# Interface mutations in a minibinder against a Vulgatibacter DUF2203 protein

The target was a DUF2203 domain-containing protein from Vulgatibacter. Its binding site comprised a helical surface, an adjoining loop, and a short stretch of strand leading into another loop.

Target sequence: MRYFSIEEANRMVPFLQQTFERIRFRSMELARAGMLLSQQGDRSLPGTPIPEDLADGHRRLRLRRDHLLSKIQEAIDNLTEVGVVVKRGDGLVDFPSRRGDRQVMLCWSFGEPAVDHWHELDDDFEGRQAILRPASFQRAYVN

The starting design was a 76-residue minibinder that met this site with its second and third helices.

Starting sequence: MKKLIKEVKEVFEKVEKEMKELGEKGISDEEKYMLNSAIIFIEMGAKSKNPIIAEIYYRAAYSVLKELLEILKKKR

Predicted complex (target, then binder):
Amino acid sequence: MRYFSIEEANRMVPFLQQTFERIRFRSMELARAGMLLSQQGDRSLPGTPIPEDLADGHRRLRLRRDHLLSKIQEAIDNLTEVGVVVKRGDGLVDFPSRRGDRQVMLCWSFGEPAVDHWHELDDDFEGRQAILRPASFQRAYVN
Amino acid sequence: MKKLIKEVKEVFEKVEKEMKELGEKGISDEEKYMLNSAIIFIEMGAKSKNPIIAEIYYRAAYSVLKELLEILKKKR
Repeated sequence: MRYFSIEEANRMVPFLQQTFERIRFRSMELARAGMLLSQQGDRSLPGTPIPEDLADGHRRLRLRRDHLLSKIQEAIDNLTEVGVVVKRGDGLVDFPSRRGDRQVMLCWSFGEPAVDHWHELDDDFEGRQAILRPASFQRAYVN
Repeated sequence: MKKLIKEVKEVFEKVEKEMKELGEKGISDEEKYMLNSAIIFIEMGAKSKNPIIAEIYYRAAYSVLKELLEILKKKR
């Protein structure tokens, strides 16, 4: 388990902002591709093998849908790989951190300019608190 | 997520009620296409193992159904 300092979490904010902007855009495009496939009478789920005899335009729609979904999944997986906990697809994330010897979560929501809230492990966005004493939280790599 | 799924089901039921009252002649091919798309999005949400992906599909379904409901209500 990786722990983030407030400084480390804040350094990620521009990347998170860009990541969720891209997820939002790709989600809209995924929905559009799905509607176009439905217009073709195609009720297939993403990942269904694409018939070799599918018309080129229809095939391109299948490929676009599968590609968009893959890129969204990849973005979420990349965040998880570096230790960020993605709570919602519209951009609610937690960063595991420590306050003293106690494990807590730093909290960020899409659109916020900084990580400036935290909550206990068993709380969530609704129970989050402002960071009043930054020095009491996990340091970047040494206390 | 439970709240989102409930909201999707509620709007879906309202759309079905409006379509029943309008009858087949009162529903365009585009409106039928919108409904079918929403059904597919709901199926994809229900079958997704990743809750973030499921949420994306349910929000797509909700958006289409809300738009469709407004279109159908204007016909009455």

Every structure and effect reported here came from computational prediction, not measurement. Each candidate was made from the best design so far, called the baseline, and compared with it. All mutations were in the binder.

## Contacts with the target's arginines

The first candidate, K25L+N36D, changed Lys25, a loop residue with no lasting target contact, and Asn36 in helix 2, which grazed target Ser38 and Arg43. In summary, the change was predicted to be about neutral, and the baseline was kept. Asp36 formed a salt bridge with target Arg43, while Leu25 stayed out of the interface. An exposed ion pair may gain little over the same charges in water.

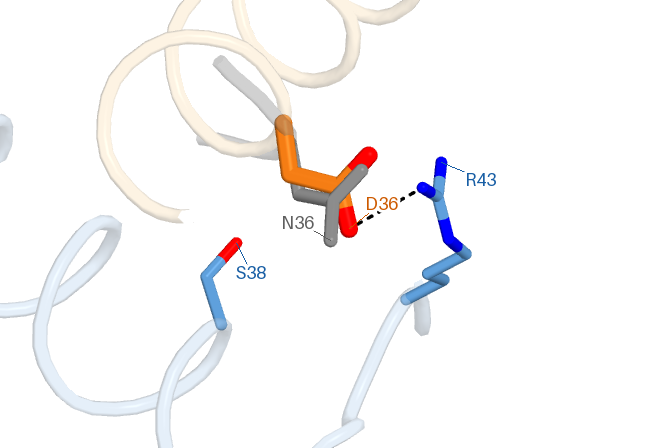
N36D beside target Ser38 and Arg43, with the old side chain in gray, the new one in orange and target residues in blue. Only one of the repeated predictions is pictured each time, with dashes for its possible hydrogen bonds; a bond that most other predictions lack is treated as absent in the text.

M44K+E55R replaced Met44 in helix 2, which lay against target Leu45 and Pro46, and Glu55 in helix 3. Glu55 formed a salt bridge with target Arg88 and a hydrogen bond to the backbone of target Gly89, close to target Asp90. The predicted change in binding was a large decrease. The variant could not be placed reliably. Arg55 may have been repelled by target Arg88, although the charge added at position 44 could also have contributed.

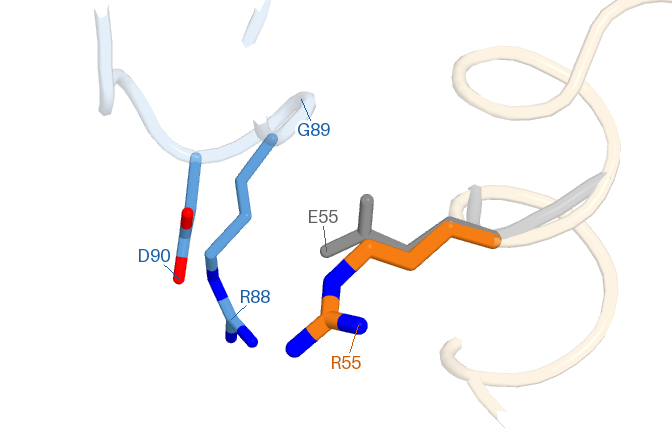
E55R, laid onto the baseline pose, with target Arg88, Gly89 and Asp90.

I39Q+E55L substituted the same glutamate along with Ile39, a helix 2 residue in marginal contact with target Arg43. The complex was predicted to be far less tight than the baseline, and no dependable pose emerged. A leucine side chain can form neither a salt bridge nor a hydrogen bond, making position 55 the likelier cause.

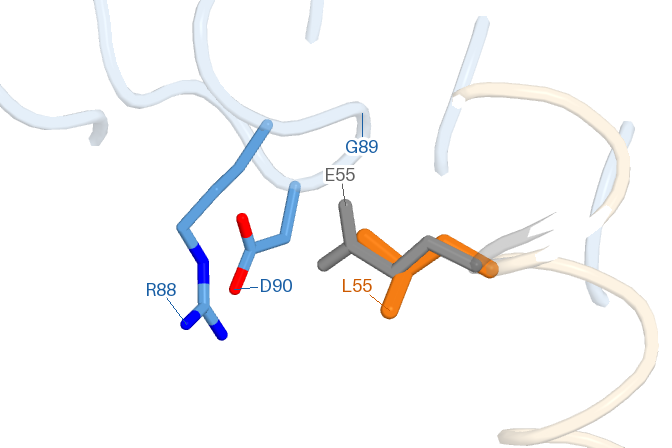
E55L with target Arg88, Gly89 and Asp90.

## Packing along the target's helices and strand

E43D+Y57N altered Glu43 in helix 2, which had no stable contact, and Tyr57 in helix 3, which rested on target Leu30. With this pair, the binder was expected to bind far less avidly. Asn57 only brushed target Leu30, Asp43 only brushed target Leu45, and binder Met44 lost its packing against that same Leu45. Removal of the large aromatic ring plausibly left a hydrophobic surface poorly covered.

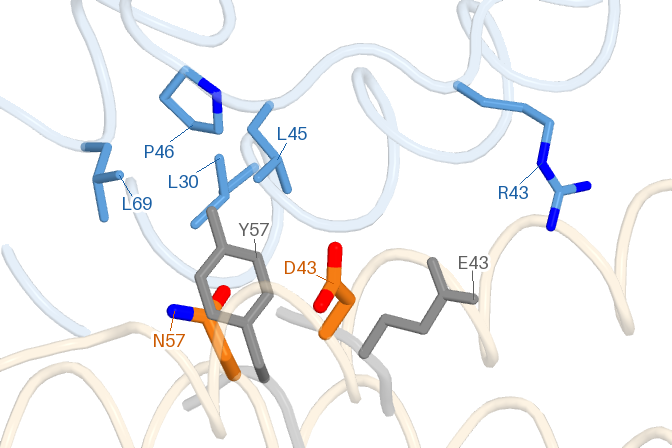
E43D+Y57N with target Leu30, Arg43, Leu45, Pro46 and Leu69.

N36D+I52T combined the earlier mutation near target Arg43 with one at Ile52, a helix 3 residue nestled against target Ile76, Val86 and Arg88. The prediction amounted to a major setback, with no well-defined binding mode. Because N36D had been tolerated in the first candidate, the smaller, more polar threonine was probably responsible, being a poor match for this largely nonpolar patch.

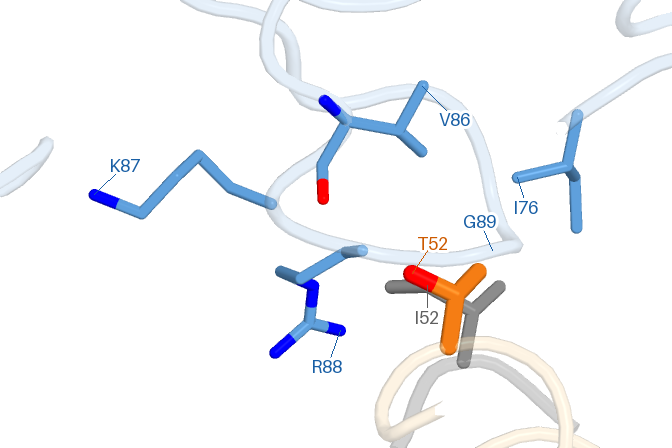
I52T with target Ile76, Val86, Lys87, Arg88 and Gly89.

Y33D+R59I replaced Tyr33 in helix 2, which lay across target Ser38 and Gln39, and Arg59 in helix 3, which sat near the like charge of target Arg88. The computed change in binding was a decrease. Asp33 kept only faint contact with the tyrosine's partners, and Ile59 made no lasting contact. Any relief of repulsion was apparently outweighed by losses at one or both positions.

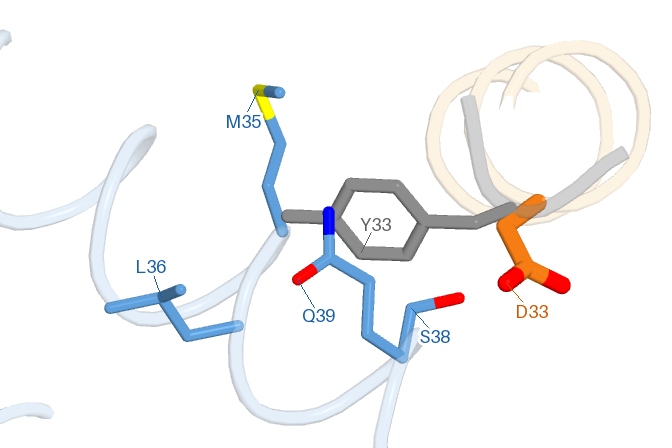
Y33D with target Met35, Leu36, Ser38 and Gln39.

F41H+E55R changed Phe41 in helix 2, which covered target Ala31, Gly34 and Met35, and again reversed the charge facing target Arg88. The modelled complex held together far less tightly than the baseline, and its geometry was uncertain. Histidine is more polar than phenylalanine and may have suited this patch poorly, but E55R alone might have accounted for the result.

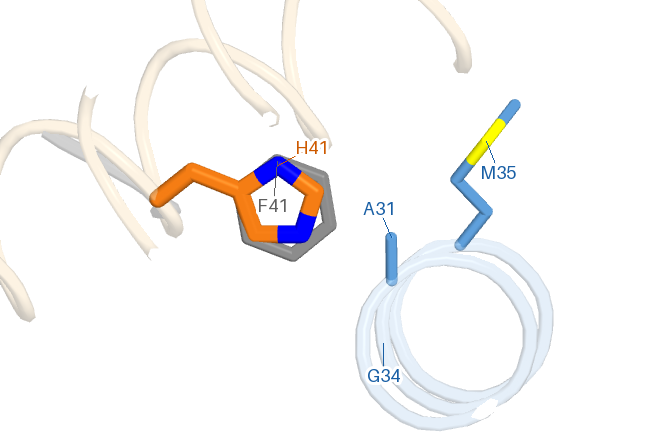
F41H, superimposed on the baseline pose, with target Ala31, Gly34 and Met35.

I40V+F41L altered the same phenylalanine and its neighbour Ile40, which leaned on target Arg43. The prediction suggested that this binder might well bind less avidly. Val40 contacted target Ser38 instead, and Leu41 retained target Ala31 and Met35 but not Gly34. Binder Ile56 gained contact with target Ile72. Glycine leaves a shallow hollow on a helix, which a flat ring may fill better than a branched chain, although the two mutations were not separated.

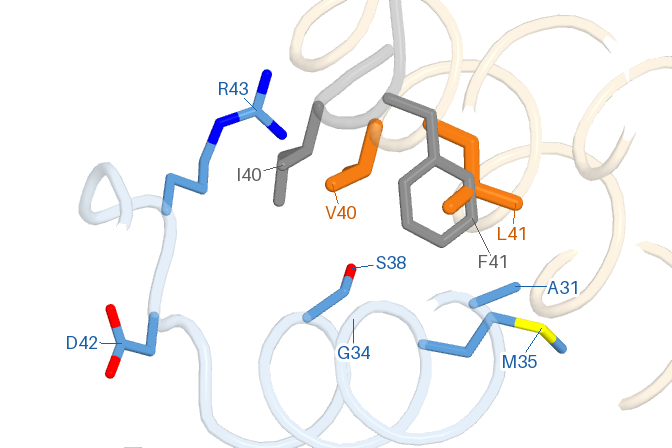
I40V+F41L with target Ala31, Gly34, Met35, Ser38, Asp42 and Arg43.

## Hydrogen bonds to the target's helix and loop

N36T+S37I changed the lightly engaged Asn36 and the adjacent Ser37, which touched target Met35 and hydrogen-bonded to target Ser38. Overall, this was a large predicted setback, and the binder found no reliable placement. Isoleucine removed the hydroxyl and added bulk, perhaps where the two helices approached too closely to admit it.

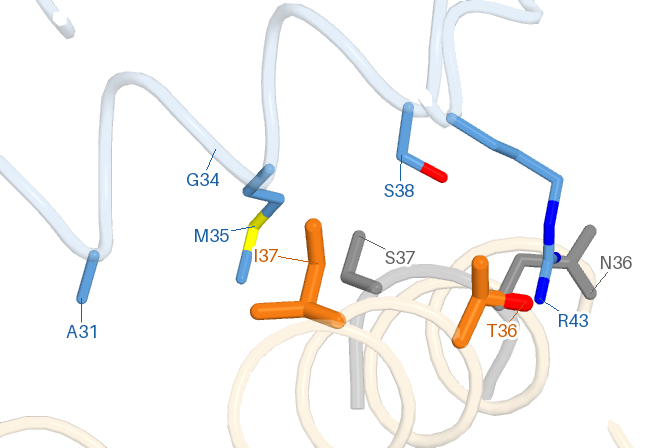
N36T+S37I with target Ala31, Gly34, Met35, Ser38 and Arg43.

N50M+E55Q replaced Asn50, a loop residue that skimmed target Ile76, and neutralized Glu55, the partner of target Arg88 and Gly89. Predicted binding decreased. Gln55 hydrogen-bonded to the target backbone at Lys87 and Gly89 and lay against Arg88 without a salt bridge. Met50 met target Gln73, binder Ile56 reached target Ile72, and binder Arg59 paired with target Asp90. The decline despite these additions suggested that the negative charge was useful, while the retained hydrogen bonding may explain why the loss was milder than in candidates with Leu55 or Arg55.

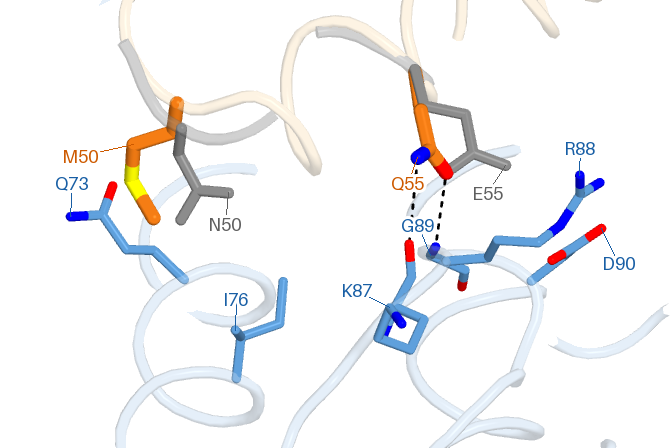
N50M+E55Q with target Gln73, Ile76, Lys87, Arg88, Gly89 and Asp90.

## Binder helix 3 against the helical surface

I39Q+I56M revisited Ile39, near target Arg43, and changed Ile56 in helix 3, which lightly touched target Ile23, Ser27, Leu30 and Ile72. The resulting complex was computed to be less tight than the baseline. Met56 settled against target Ile72, and Gln39 remained marginal. These contacts did not explain the decline.

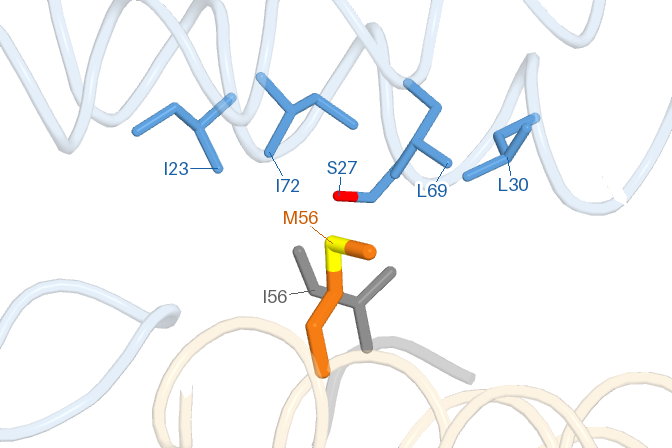
I56M with target Ile23, Ser27, Leu30, Leu69 and Ile72.

K3D+A60T altered Lys3 in helix 1, outside the interface, and Ala60 in helix 3, which just reached target Ala31. With these mutations, the binder was expected to bind more avidly, and it became the baseline. Thr60 packed against target Ala31, while Asp3 made no stable contact. Binder Tyr33 gained a backbone hydrogen bond to target Ser38, and binder Ser37 shifted its packing from target Met35 to Gly34. Target Leu30 was now covered by binder Phe41 instead of Tyr57. The slightly larger residue at position 60 probably filled a gap and adjusted the fit, although an electrostatic contribution from Asp3 could not be excluded.

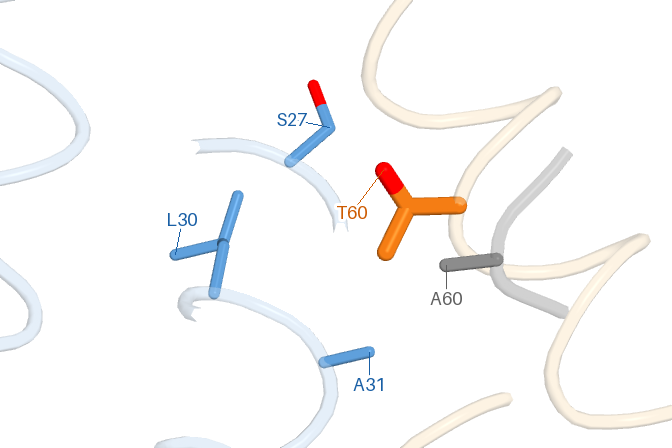
A60T with target Ser27, Leu30 and Ala31.

## The rim and centre of the interface

Y33D+R59V was made on this new baseline, in which Tyr33 engaged target Ser38 and Gln39, and Arg59 formed a salt bridge with target Asp90 while remaining near target Arg88. The predicted result was a severe setback. Val59 had no lasting contact, and Asp33 merely grazed target Ser38. Binder Ser37 and Glu43 also lost their packing against target Gly34 and Leu45, respectively. Loss of the salt bridge was a plausible cause, but was confounded with removal of the tyrosine.

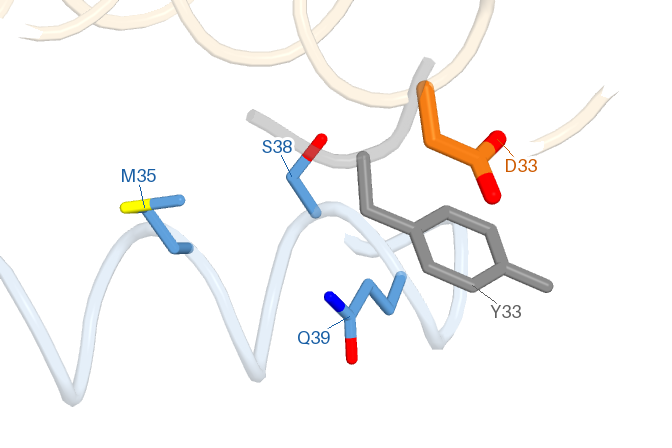
Y33D with target Met35, Ser38 and Gln39.

E30D+N50L shortened Glu30 in helix 2, which brushed target Met35, and replaced the loop residue Asn50, now without a steady partner. Computed binding showed a large decrease, and the pose was unresolved. The sparse original contacts offered no explanation. An effect on the binder's own structure was possible, since aspartate favors helices less than glutamate does and asparagine often stabilizes turns.

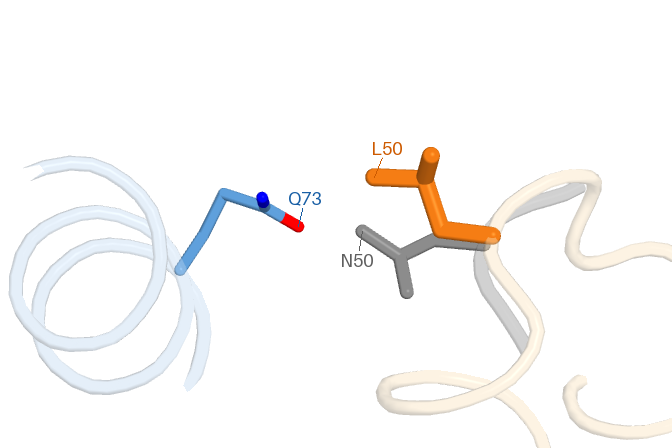
N50L with target Gln73.

F41L+E55I changed Phe41, now over target Leu30, Ala31 and Gly34, and Glu55, which lay against target Arg88 and still bonded to the backbone of target Gly89. This complex was predicted to be much weaker than the baseline, with no trustworthy arrangement of the chains. The result was consistent with a need for a ring at position 41 and a hydrogen-bond acceptor at position 55, without distinguishing between them.

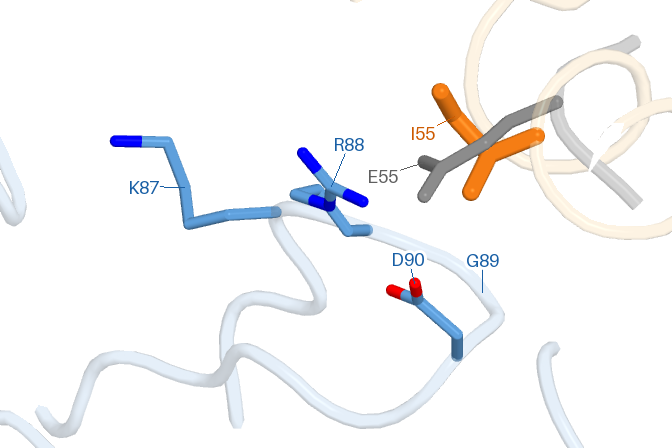
E55I with target Lys87, Arg88, Gly89 and Asp90.

S37H+I53V enlarged Ser37, which sat against target Gly34, and trimmed Ile53 in helix 3, which contacted target Gln73. With this pair, the binder was expected to bind much less avidly, and it could not be positioned with confidence. As with S37I, crowding at position 37 was a reasonable inference, though reduced packing at position 53 may have added to it.

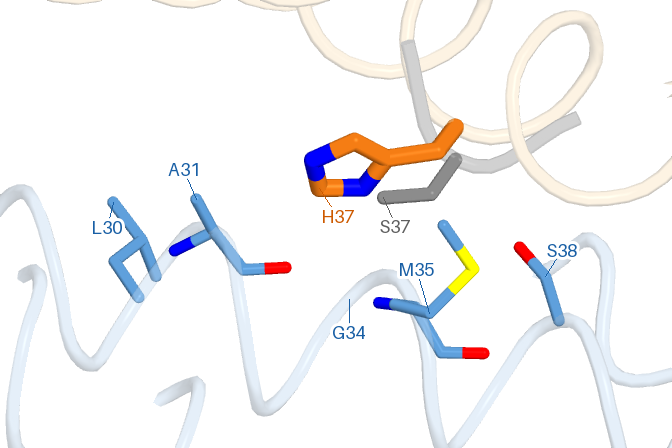
S37H with target Leu30, Ala31, Gly34, Met35 and Ser38.

Y33D+M44A replaced Tyr33, on target Ser38 and Gln39, and Met44, on target Leu45 and Pro46. In summary, the prediction was a large improvement, and this candidate became the baseline. Asp33 contacted target Met35, Ser38 and Gln39 and preserved the backbone hydrogen bond to Ser38, while Ala44 retained target Pro46. Binder Asn36 gained packing against target Arg43, as did binder Tyr57 against target Pro46, and binder Ser37 left target Gly34.

The smaller alanine may have let the target loop settle closer to the binder. Y33D had also appeared in two weaker candidates, which pointed toward M44A, but both of those lacked Arg59. Neither mutation could therefore be credited alone.

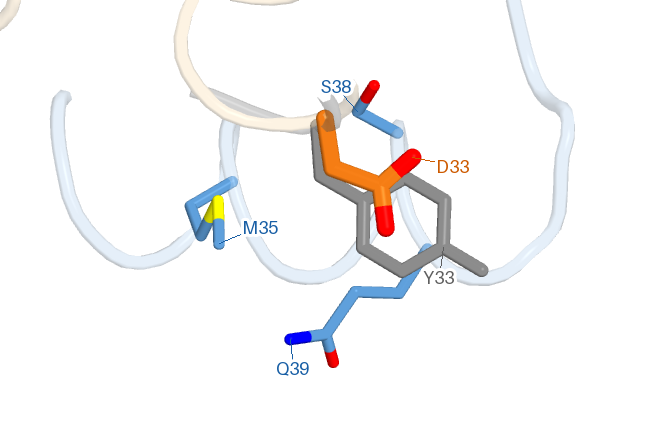
Y33D alongside target Met35, Ser38 and Gln39.

K6R+R59V changed Lys6, a helix 1 residue outside the interface, and Arg59, still paired with target Asp90 near target Arg88. The predicted change in binding was a decrease, and the baseline was retained. Neither new residue made a stable contact, although binder Glu55 regained its salt bridge with target Arg88. Because K6R was conservative and did not engage the target, this was the clearest indication that Arg59 contributed despite the nearby positive charge.

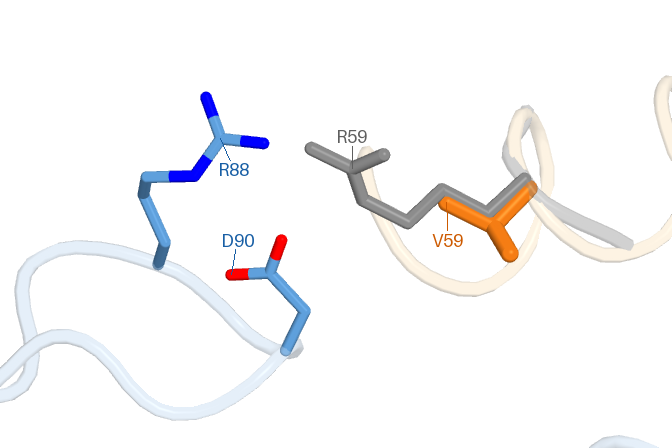
R59V with target Arg88 and Asp90.

## The interface as a whole

The best design carried K3D+Y33D+M44A+A60T. It was predicted to bind far better than the starting design, and its interface was modelled with confidence.

Final sequence: MKDLIKEVKEVFEKVEKEMKELGEKGISDEEKDMLNSAIIFIEAGAKSKNPIIAEIYYRTAYSVLKELLEILKKKR

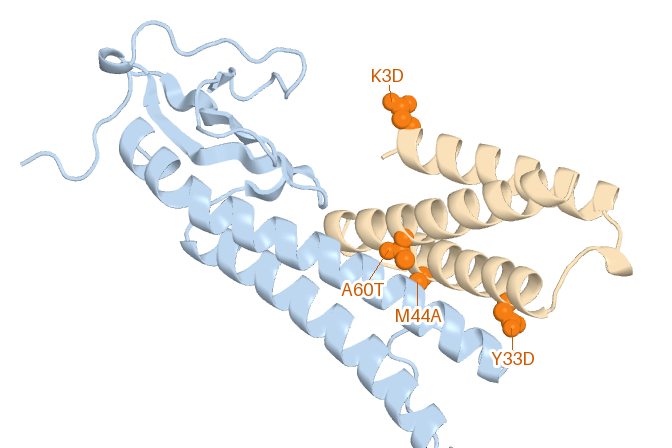
The final complex, with the target in pale blue, the binder in pale orange and side chains that differ from the start as orange spheres.

Because mutations were made in pairs, preferences at single positions remained inferences. On binder helix 2, the predictions favored phenylalanine at position 41 over target Leu30, Ala31 and Gly34, and a small hydrogen-bonding residue at position 37, where serine finally bonded to the backbone of target Met35. They also favored alanine at position 44, against target Pro46, in combination with aspartate at position 33, beside target Ser38 and Gln39.

On helix 3, the predictions favored a hydrophobic Ile52 against target Ile76 and Val86, an aromatic Tyr57 against target Pro46 and Leu69, and a modestly sized Thr60 on target Ala31. The target segment from Arg88 to Asp90 carried both charges and was best matched by both: Glu55 lay against target Arg88 and accepted a hydrogen bond from target Gly89, while Arg59 paired with target Asp90.

The changes to avoid, according to the predictions, were added bulk at position 37, polarity at position 52, smaller replacements for Phe41 or Tyr57, and removal of the charge at position 55 or 59. New contacts did not by themselves improve predicted binding. The gains came when these core residues were kept and the side chains around them were adjusted.